Fitting a nanobody to maleate isomerase

This site on maleate isomerase poses a problem of mixed chemistry. Its helices and loops display alanines, leucines and prolines, with charged arginine and glutamate side chains lying among them. A binder has to cover the greasy surface without stranding those charges, or the exposed backbone, away from water and without a partner. All structures and outcomes here are computed, with no assay behind them.

The target sequence: MILPGPRVLATITPSGNTVVEAVTQAMLRAQPDVLPIFSRIAVHGAVDRFPDRYDLDGMLGAAELLSHAKPDVIVWNGSKGGIIGLDHDRDLVARITAATGVPATTSALVLEARLKARGPTRLGLITPYADAYQARLLDAFAGRGWVVSAESHLGLTDNLSYAAMPLERLRAQCEAVAPHCDVLLGWCTNCPVAALGPEVAGRPLWDATALGVEGGLALIPPPSAAG

The starting nanobody: QVQLVESGGGSAQPGGSLRLSCAVSGSTDYILWIGWFRQAPGKQRELVARIAYYESNKNYADSVKGRFTISRDNGWNTVYLQSNSLKPEDSAVYYCNVQKIYGGAFQTDDYWGQGTQVTVSS

Folding the sequences together gives this model.
């Protein structure tokens, strides 16, 4: 049920993504006073036009459209920041806030905050990616000082195949990695790792999409009681 | 799996101060907010103050803004409510609360302490 004067969580997602909106809506069933709205950036075809940076014009265009609804927060819910580096995410959120007046965050910045709060953590990394992309991701995590003690990747290159992955295959990845880590981490926002539950094989399971939603909620103030 | 123990309640004169503490133990995974609620006899439980677990974002009820301050220790084991300029209407049982949010289960859980009484003389 949506109460009068709802707070608004705005999310930017890739245009080919079919997971972020579903996960966001499912998580927000427990937050009935928060209304999700979405905008998309053009991410299509087999080739990333911006392999080492964000498409800032596209991102700021999406943020502008979302700002018309006067949201309480704008979230980039995407996993790319984990690969290109968090200075890009910090620059992106600064530009969004400068252009719209709205606080912003990203899934990658939320991961950084969660790891800092938890302290030393051995991550078990779960992804659908092929070898080359996985290697870039592992290098980027290592460059951040984040310990990946185990990983599993599926060798997929088709963006839509990530979303269609059977849950049992994702669970098998988690089960193989769990004995070797403190926390399981699914790091692809177009892969439905969140659906496996809050833990697998006795390990907490963090998911890139869910982290983006959590970070957005953390920036939304509670309802005002002003008369 | 999270346990919360409040302390620091008691009696105060109008204009006085009390410092409430909440000791947090158990798993901190999935915590979104830690905060304080209060409930006066015959009233609904209301939010007083909360702090985001992994950021510095803090929220206050309008009735306590400028008088109450929420904080936490560096170890993330204790959350404090410094309650200054107390008024008789601040009299209530104060409860520590942890809200967890589970992306994978698409649910939230709230954890509550047993409460600590604050009484401000009229």

Residues are numbered sequentially along each chain, without an antibody numbering scheme. The nanobody's first binding loop, CDR1, reaches target Arg118 and the strand from Pro204 to Trp206. CDR2 lies against the target helices carrying Arg114 and Ala218, while CDR3 spans target Met27 and Pro198. Each variant makes one or more swaps in the current lead, the best nanobody so far, and is compared with it.

The first variant is Phe106Met, in CDR3, where the phenylalanine rests on target Ala26 and Met27. It underperforms the starting design in silico and is dropped. No reliable bound arrangement emerges, so contacts offer no explanation, though a flexible methionine may support the loop less well than a rigid ring.

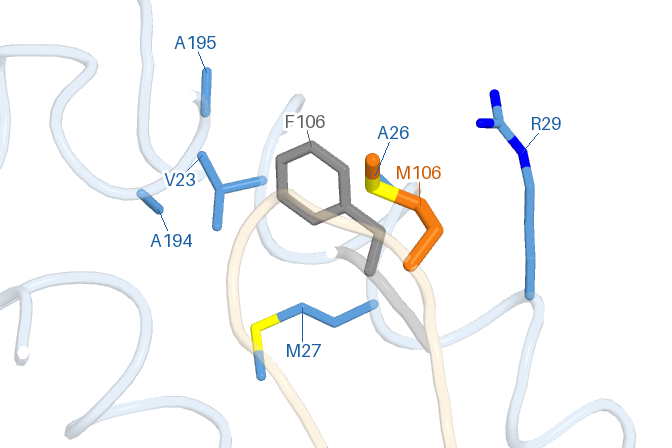
Phe106Met near target Ala26 and Met27, with the old side chain in gray, the new one in orange and target residues in blue. Throughout, dashed lines are the polar contacts of just the one model drawn; the description keeps to bonds found in a majority of the models.

Tyr54Phe removes a hydroxyl from a CDR2 ring that lies against target Val110, Ala113 and Arg114. The result is a better predicted binder, which becomes the current lead. Phenylalanine keeps those partners and adds target Glu214, Gly215 and Ala218, while binder Ile31 gains a backbone hydrogen bond to target Arg114. Without its polar tip, the ring probably settles more snugly between the helices.

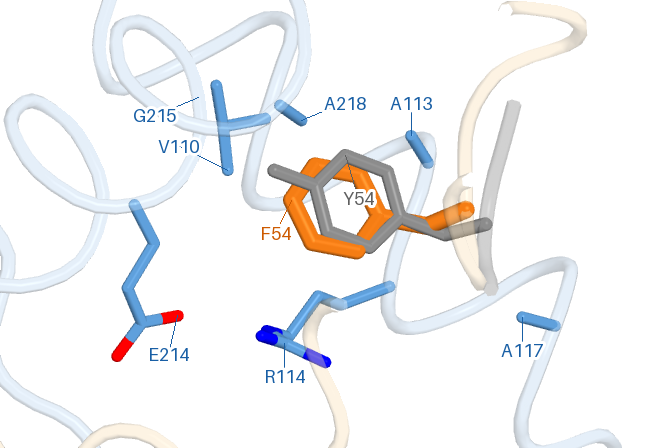
Tyr54Phe among target Val110, Ala113, Arg114, Glu214, Gly215 and Ala218.

Tyr30His + Trp33Arg changes two CDR1 aromatics. Tyr30 hydrogen bonds to the target backbone at Pro198 and Leu205 and leans on Pro198, Pro204 and Trp206, whereas Trp33 only grazes target Leu217, Ala218 and Ile220. The pair underperforms badly in silico. Arg33 finds a hydrogen bond to the backbone of target Leu217, but His30 loses both of tyrosine's bonds and its close packing. Histidine's shorter reach is a plausible cause, although the arginine may contribute.

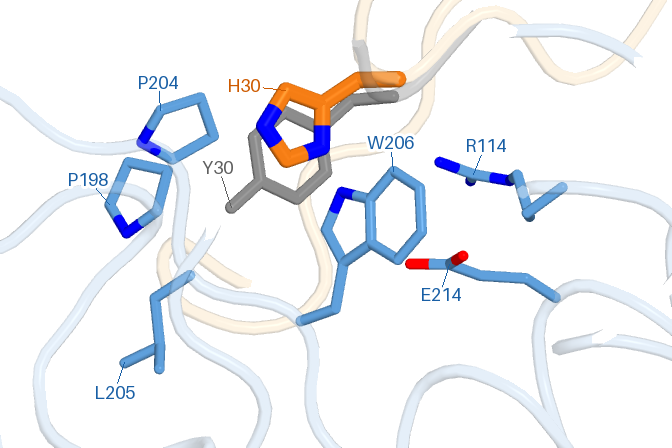
Tyr30His beside target Pro198, Pro204, Leu205 and Trp206.

Gln107Glu puts a negative charge on a CDR3 residue that just brushes target Ala30. Predicted binding is essentially unchanged, and the current lead keeps its glutamine. The glutamate has no lasting partner, although binder Asn59 picks up a contact with target Pro221. Position 107 seems too peripheral for this charge to matter.

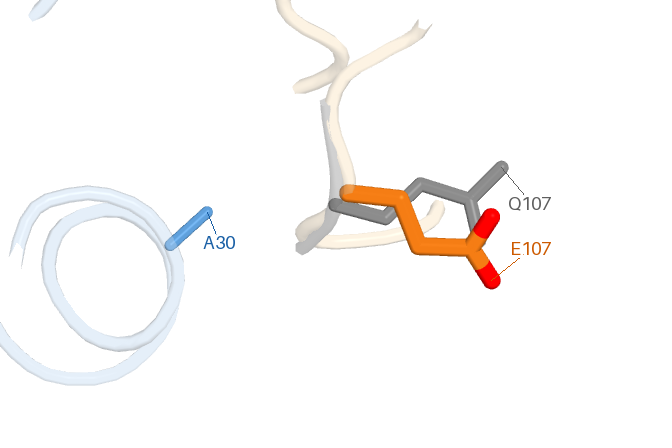
Gln107Glu near target Ala30.

Phe54Tyr + Tyr102Trp restores the hydroxyl on the ring between the target helices and enlarges a CDR3 ring that sits on target Pro198. This is a far poorer predicted binder. Tyr54 loses touch with target Glu214 and Gly215, and Trp102 still meets only Pro198. The earlier comparison at position 54 suggests that the hydroxyl explains part of the loss, and the larger gap here hints that tryptophan adds a cost.

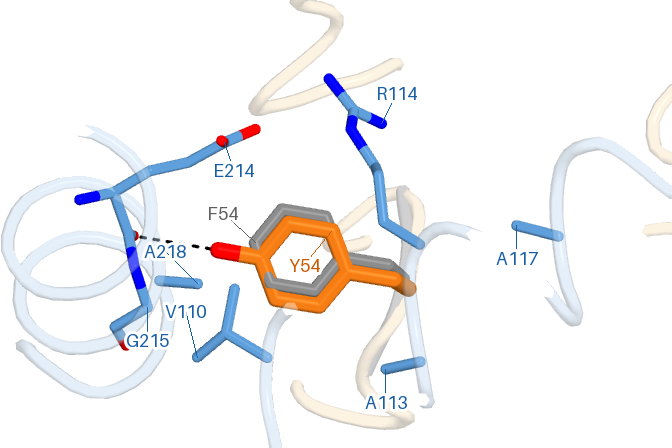
Phe54Tyr with target Val110, Arg114, Glu214 and Gly215.

Phe54Trp puts a larger ring where phenylalanine bridges the target's Arg114 and Gly215 helices. In silico, it underperforms by a wide margin. Tryptophan retains most of the contacts but misses target Gly215, and binder Ile31 loses its backbone hydrogen bond to target Arg114. The starting tyrosine lacks those same interactions, which suggests a space that suits phenylalanine and little more.

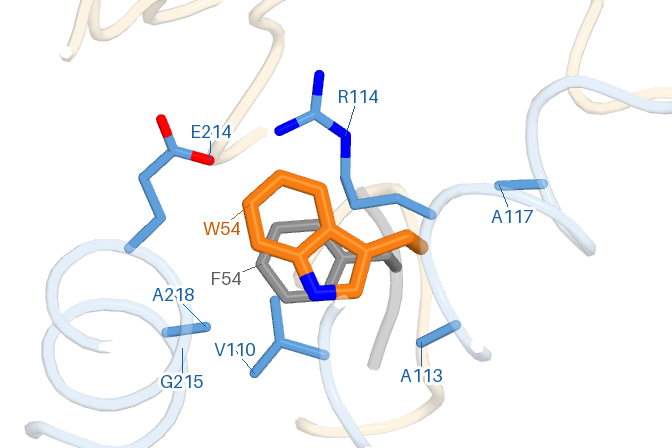
Phe54Trp amid target Ala113, Arg114, Gly215 and Ala218.

Asp29Glu + Ala52Trp enlarges two side chains. In CDR1, Asp29 forms a salt bridge with target Arg118 and touches Pro204; in CDR2, Ala52 hardly reaches target Ala218. Predicted binding is much poorer. Glu29 preserves both interactions and Trp52 presses on target Gly215 and Ala218, but binder Leu32 and Tyr53 lose their respective contacts with target Leu217 and Ala117. The tryptophan may be propping the surfaces apart, though its effect cannot be separated from the longer acid's.

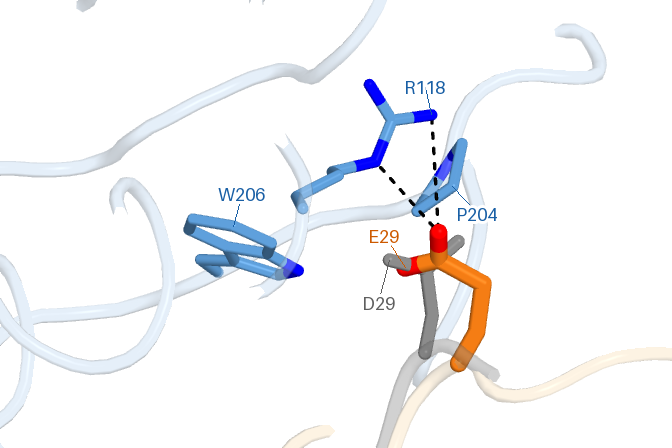
Asp29Glu beside target Arg118, Pro204 and Trp206.

Leu32Phe + Phe106Ile adds a ring in CDR1, where leucine covers target Leu217 and Ala218, and removes the CDR3 ring next to target Ala26 and Met27. The variant severely underperforms the current lead in silico and cannot be placed on the target with confidence. Crowding at position 32 and loss of the ring at 106 are both possible reasons, with no contacts to decide between them.

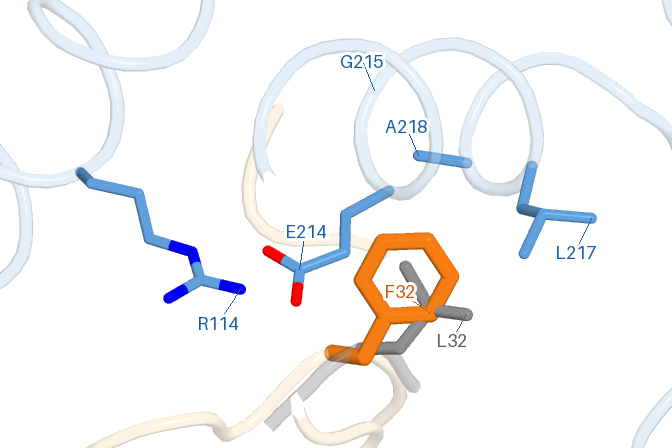
Leu32Phe near target Glu214, Leu217 and Ala218.

Asp29Ile + Tyr102Met replaces the acid paired with target Arg118 and the ring resting on target Pro198. Together they make a much poorer predicted binder, whose position on the target is uncertain. Isoleucine cannot form a salt bridge, and methionine lacks a flat face to lay against proline, so either swap could be responsible.

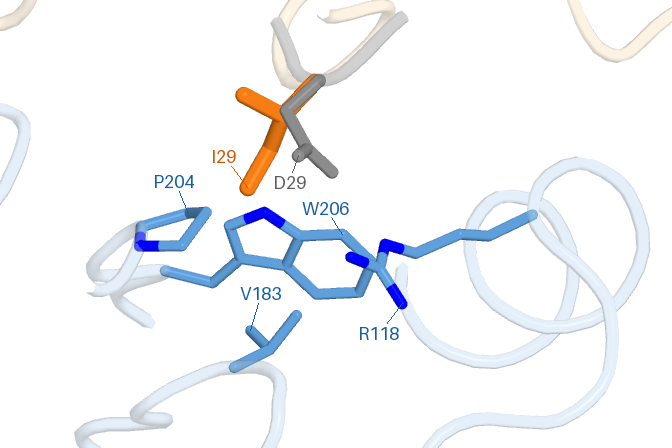
Asp29Ile, overlaid on the earlier design's pose, with target Arg118, Val183, Pro204 and Trp206.

Asp29Phe changes that acid alone, placing a ring where aspartate meets target Arg118 and Pro204. It underperforms heavily in silico, leaving Tyr54Phe as the only swap in the current lead. Phenylalanine touches more of the target, lying against Arg118, Val183, Pro204 and Trp206, but the salt bridge is gone. Extra nonpolar contact apparently cannot make up for taking away the arginine's charge partner.

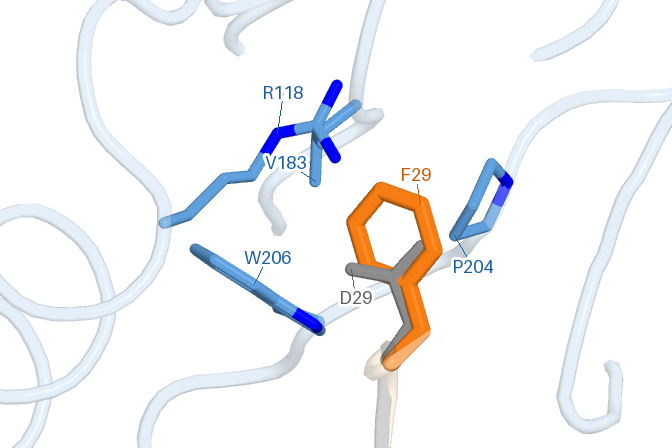
Asp29Phe among target Arg118, Val183, Pro204 and Trp206.

Gly103Val + Phe106Tyr alters CDR3 twice. The glycine skims target Met27, Ala194 and Ala210, and the phenylalanine sits against target Ala26 and Met27. This variant outperforms the current lead in silico, and both swaps carry forward. Val103 nestles against target Met27 and Ala194, while Tyr106 makes only light contact with target Arg29 and Ala30. Binder Ile101 trades target Met27 for Gln31, and binder Ala105 leaves target Pro198. Valine may fill space that glycine leaves empty as the loop resettles, but the gain belongs to the pair.

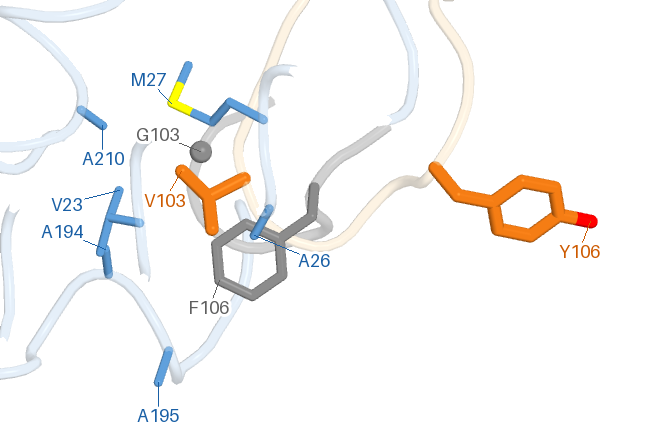
Gly103Val + Phe106Tyr with target Val23, Ala26, Met27, Ala194 and Ala210.

Leu32Ile + Glu55Ile reshapes the CDR1 side chain on target Leu217 and Ala218 and replaces a CDR2 acid that scarcely meets Ala218. A better predicted binder results, and it takes over as the current lead. Ile32 keeps leucine's partners and adds target Glu214, while Ile55 reaches target Leu219. New hydrogen bonds join binder Asp29 to target Trp206 and binder Thr108 to the backbone of target Ala30, although binder Tyr30 slips off target Pro204. Both isoleucines plausibly suit this largely nonpolar helix, but their separate contributions are unknown.

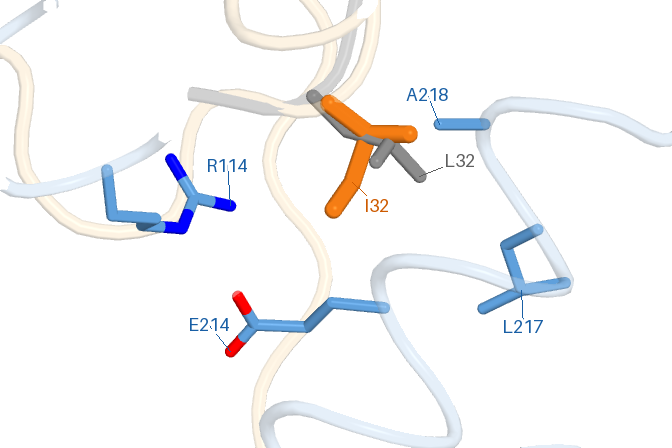
Leu32Ile beside target Arg114, Glu214, Leu217 and Ala218.

Tyr102Asp exchanges the CDR3 ring on target Pro198 for a short acid. The variant is a far poorer predicted binder and is set aside. There is no dependable complex to inspect, but aromatic faces often stack well on proline, and aspartate would offer little surface and a charge that is costly to bury.

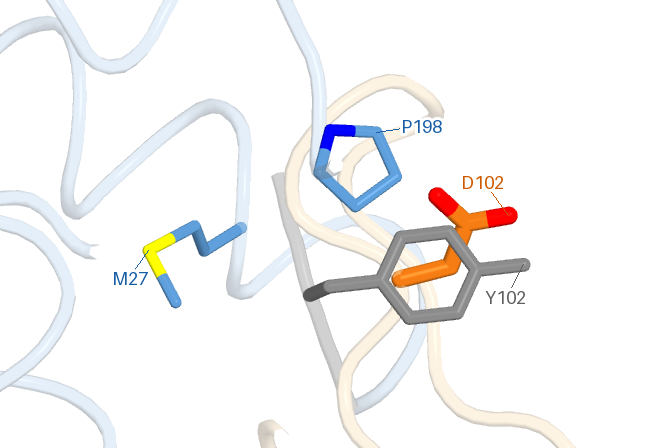
Tyr102Asp near target Met27 and Pro198.

Phe54Asn + Asn59Met changes two CDR2 residues, the ring between the target helices and an amide touching target Pro222. It underperforms sharply in silico, so neither swap is kept. The nanobody has no well-defined placement. A small polar asparagine probably leaves the space at position 54 underfilled, though Met59 is never tested alone.

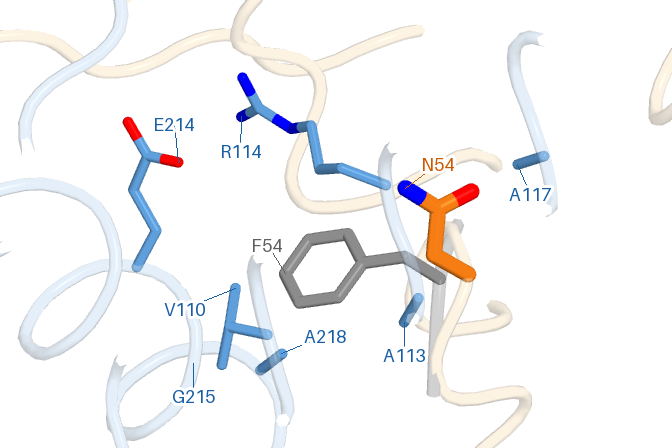
Phe54Asn among target Val110, Ala113, Arg114, Gly215 and Ala218.

The best design overall carries Leu32Ile + Tyr54Phe + Glu55Ile + Gly103Val + Phe106Tyr. It is a far better predicted binder than the starting nanobody, with a confidently modelled interface.

Its sequence: QVQLVESGGGSAQPGGSLRLSCAVSGSTDYIIWIGWFRQAPGKQRELVARIAYFISNKNYADSVKGRFTISRDNGWNTVYLQSNSLKPEDSAVYYCNVQKIYVGAYQTDDYWGQGTQVTVSS

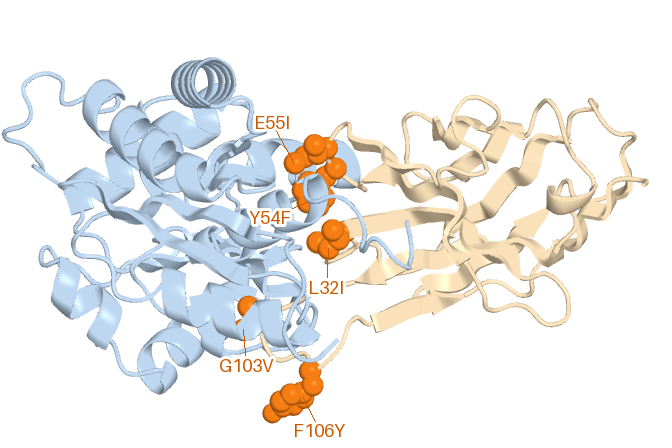
The final complex, with the target in pale blue, the binder in pale orange and the side chains that differ from the start as orange spheres.

For this target, the predictions favor closely fitted nonpolar side chains supported by specific polar contacts. The clearest preferences in the binder are phenylalanine at 54 between the helices, aspartate at 29 facing target Arg118, and tyrosine at 102 on target Pro198. An aromatic ring at 106 also appears useful. Paired swaps give more tentative support to Tyr30 for reaching the target backbone, a small residue at 52, and branched aliphatic side chains at 32, 55 and 103, against target Leu217, Leu219 and Met27 respectively.

The predictions disfavor a hydroxyl or larger ring at binder position 54, a nonpolar replacement for the acid at 29, and a short acid at 102. Added bulk deserves caution wherever it gains contact at the expense of a salt bridge, a hydrogen bond or a neighbor's fit.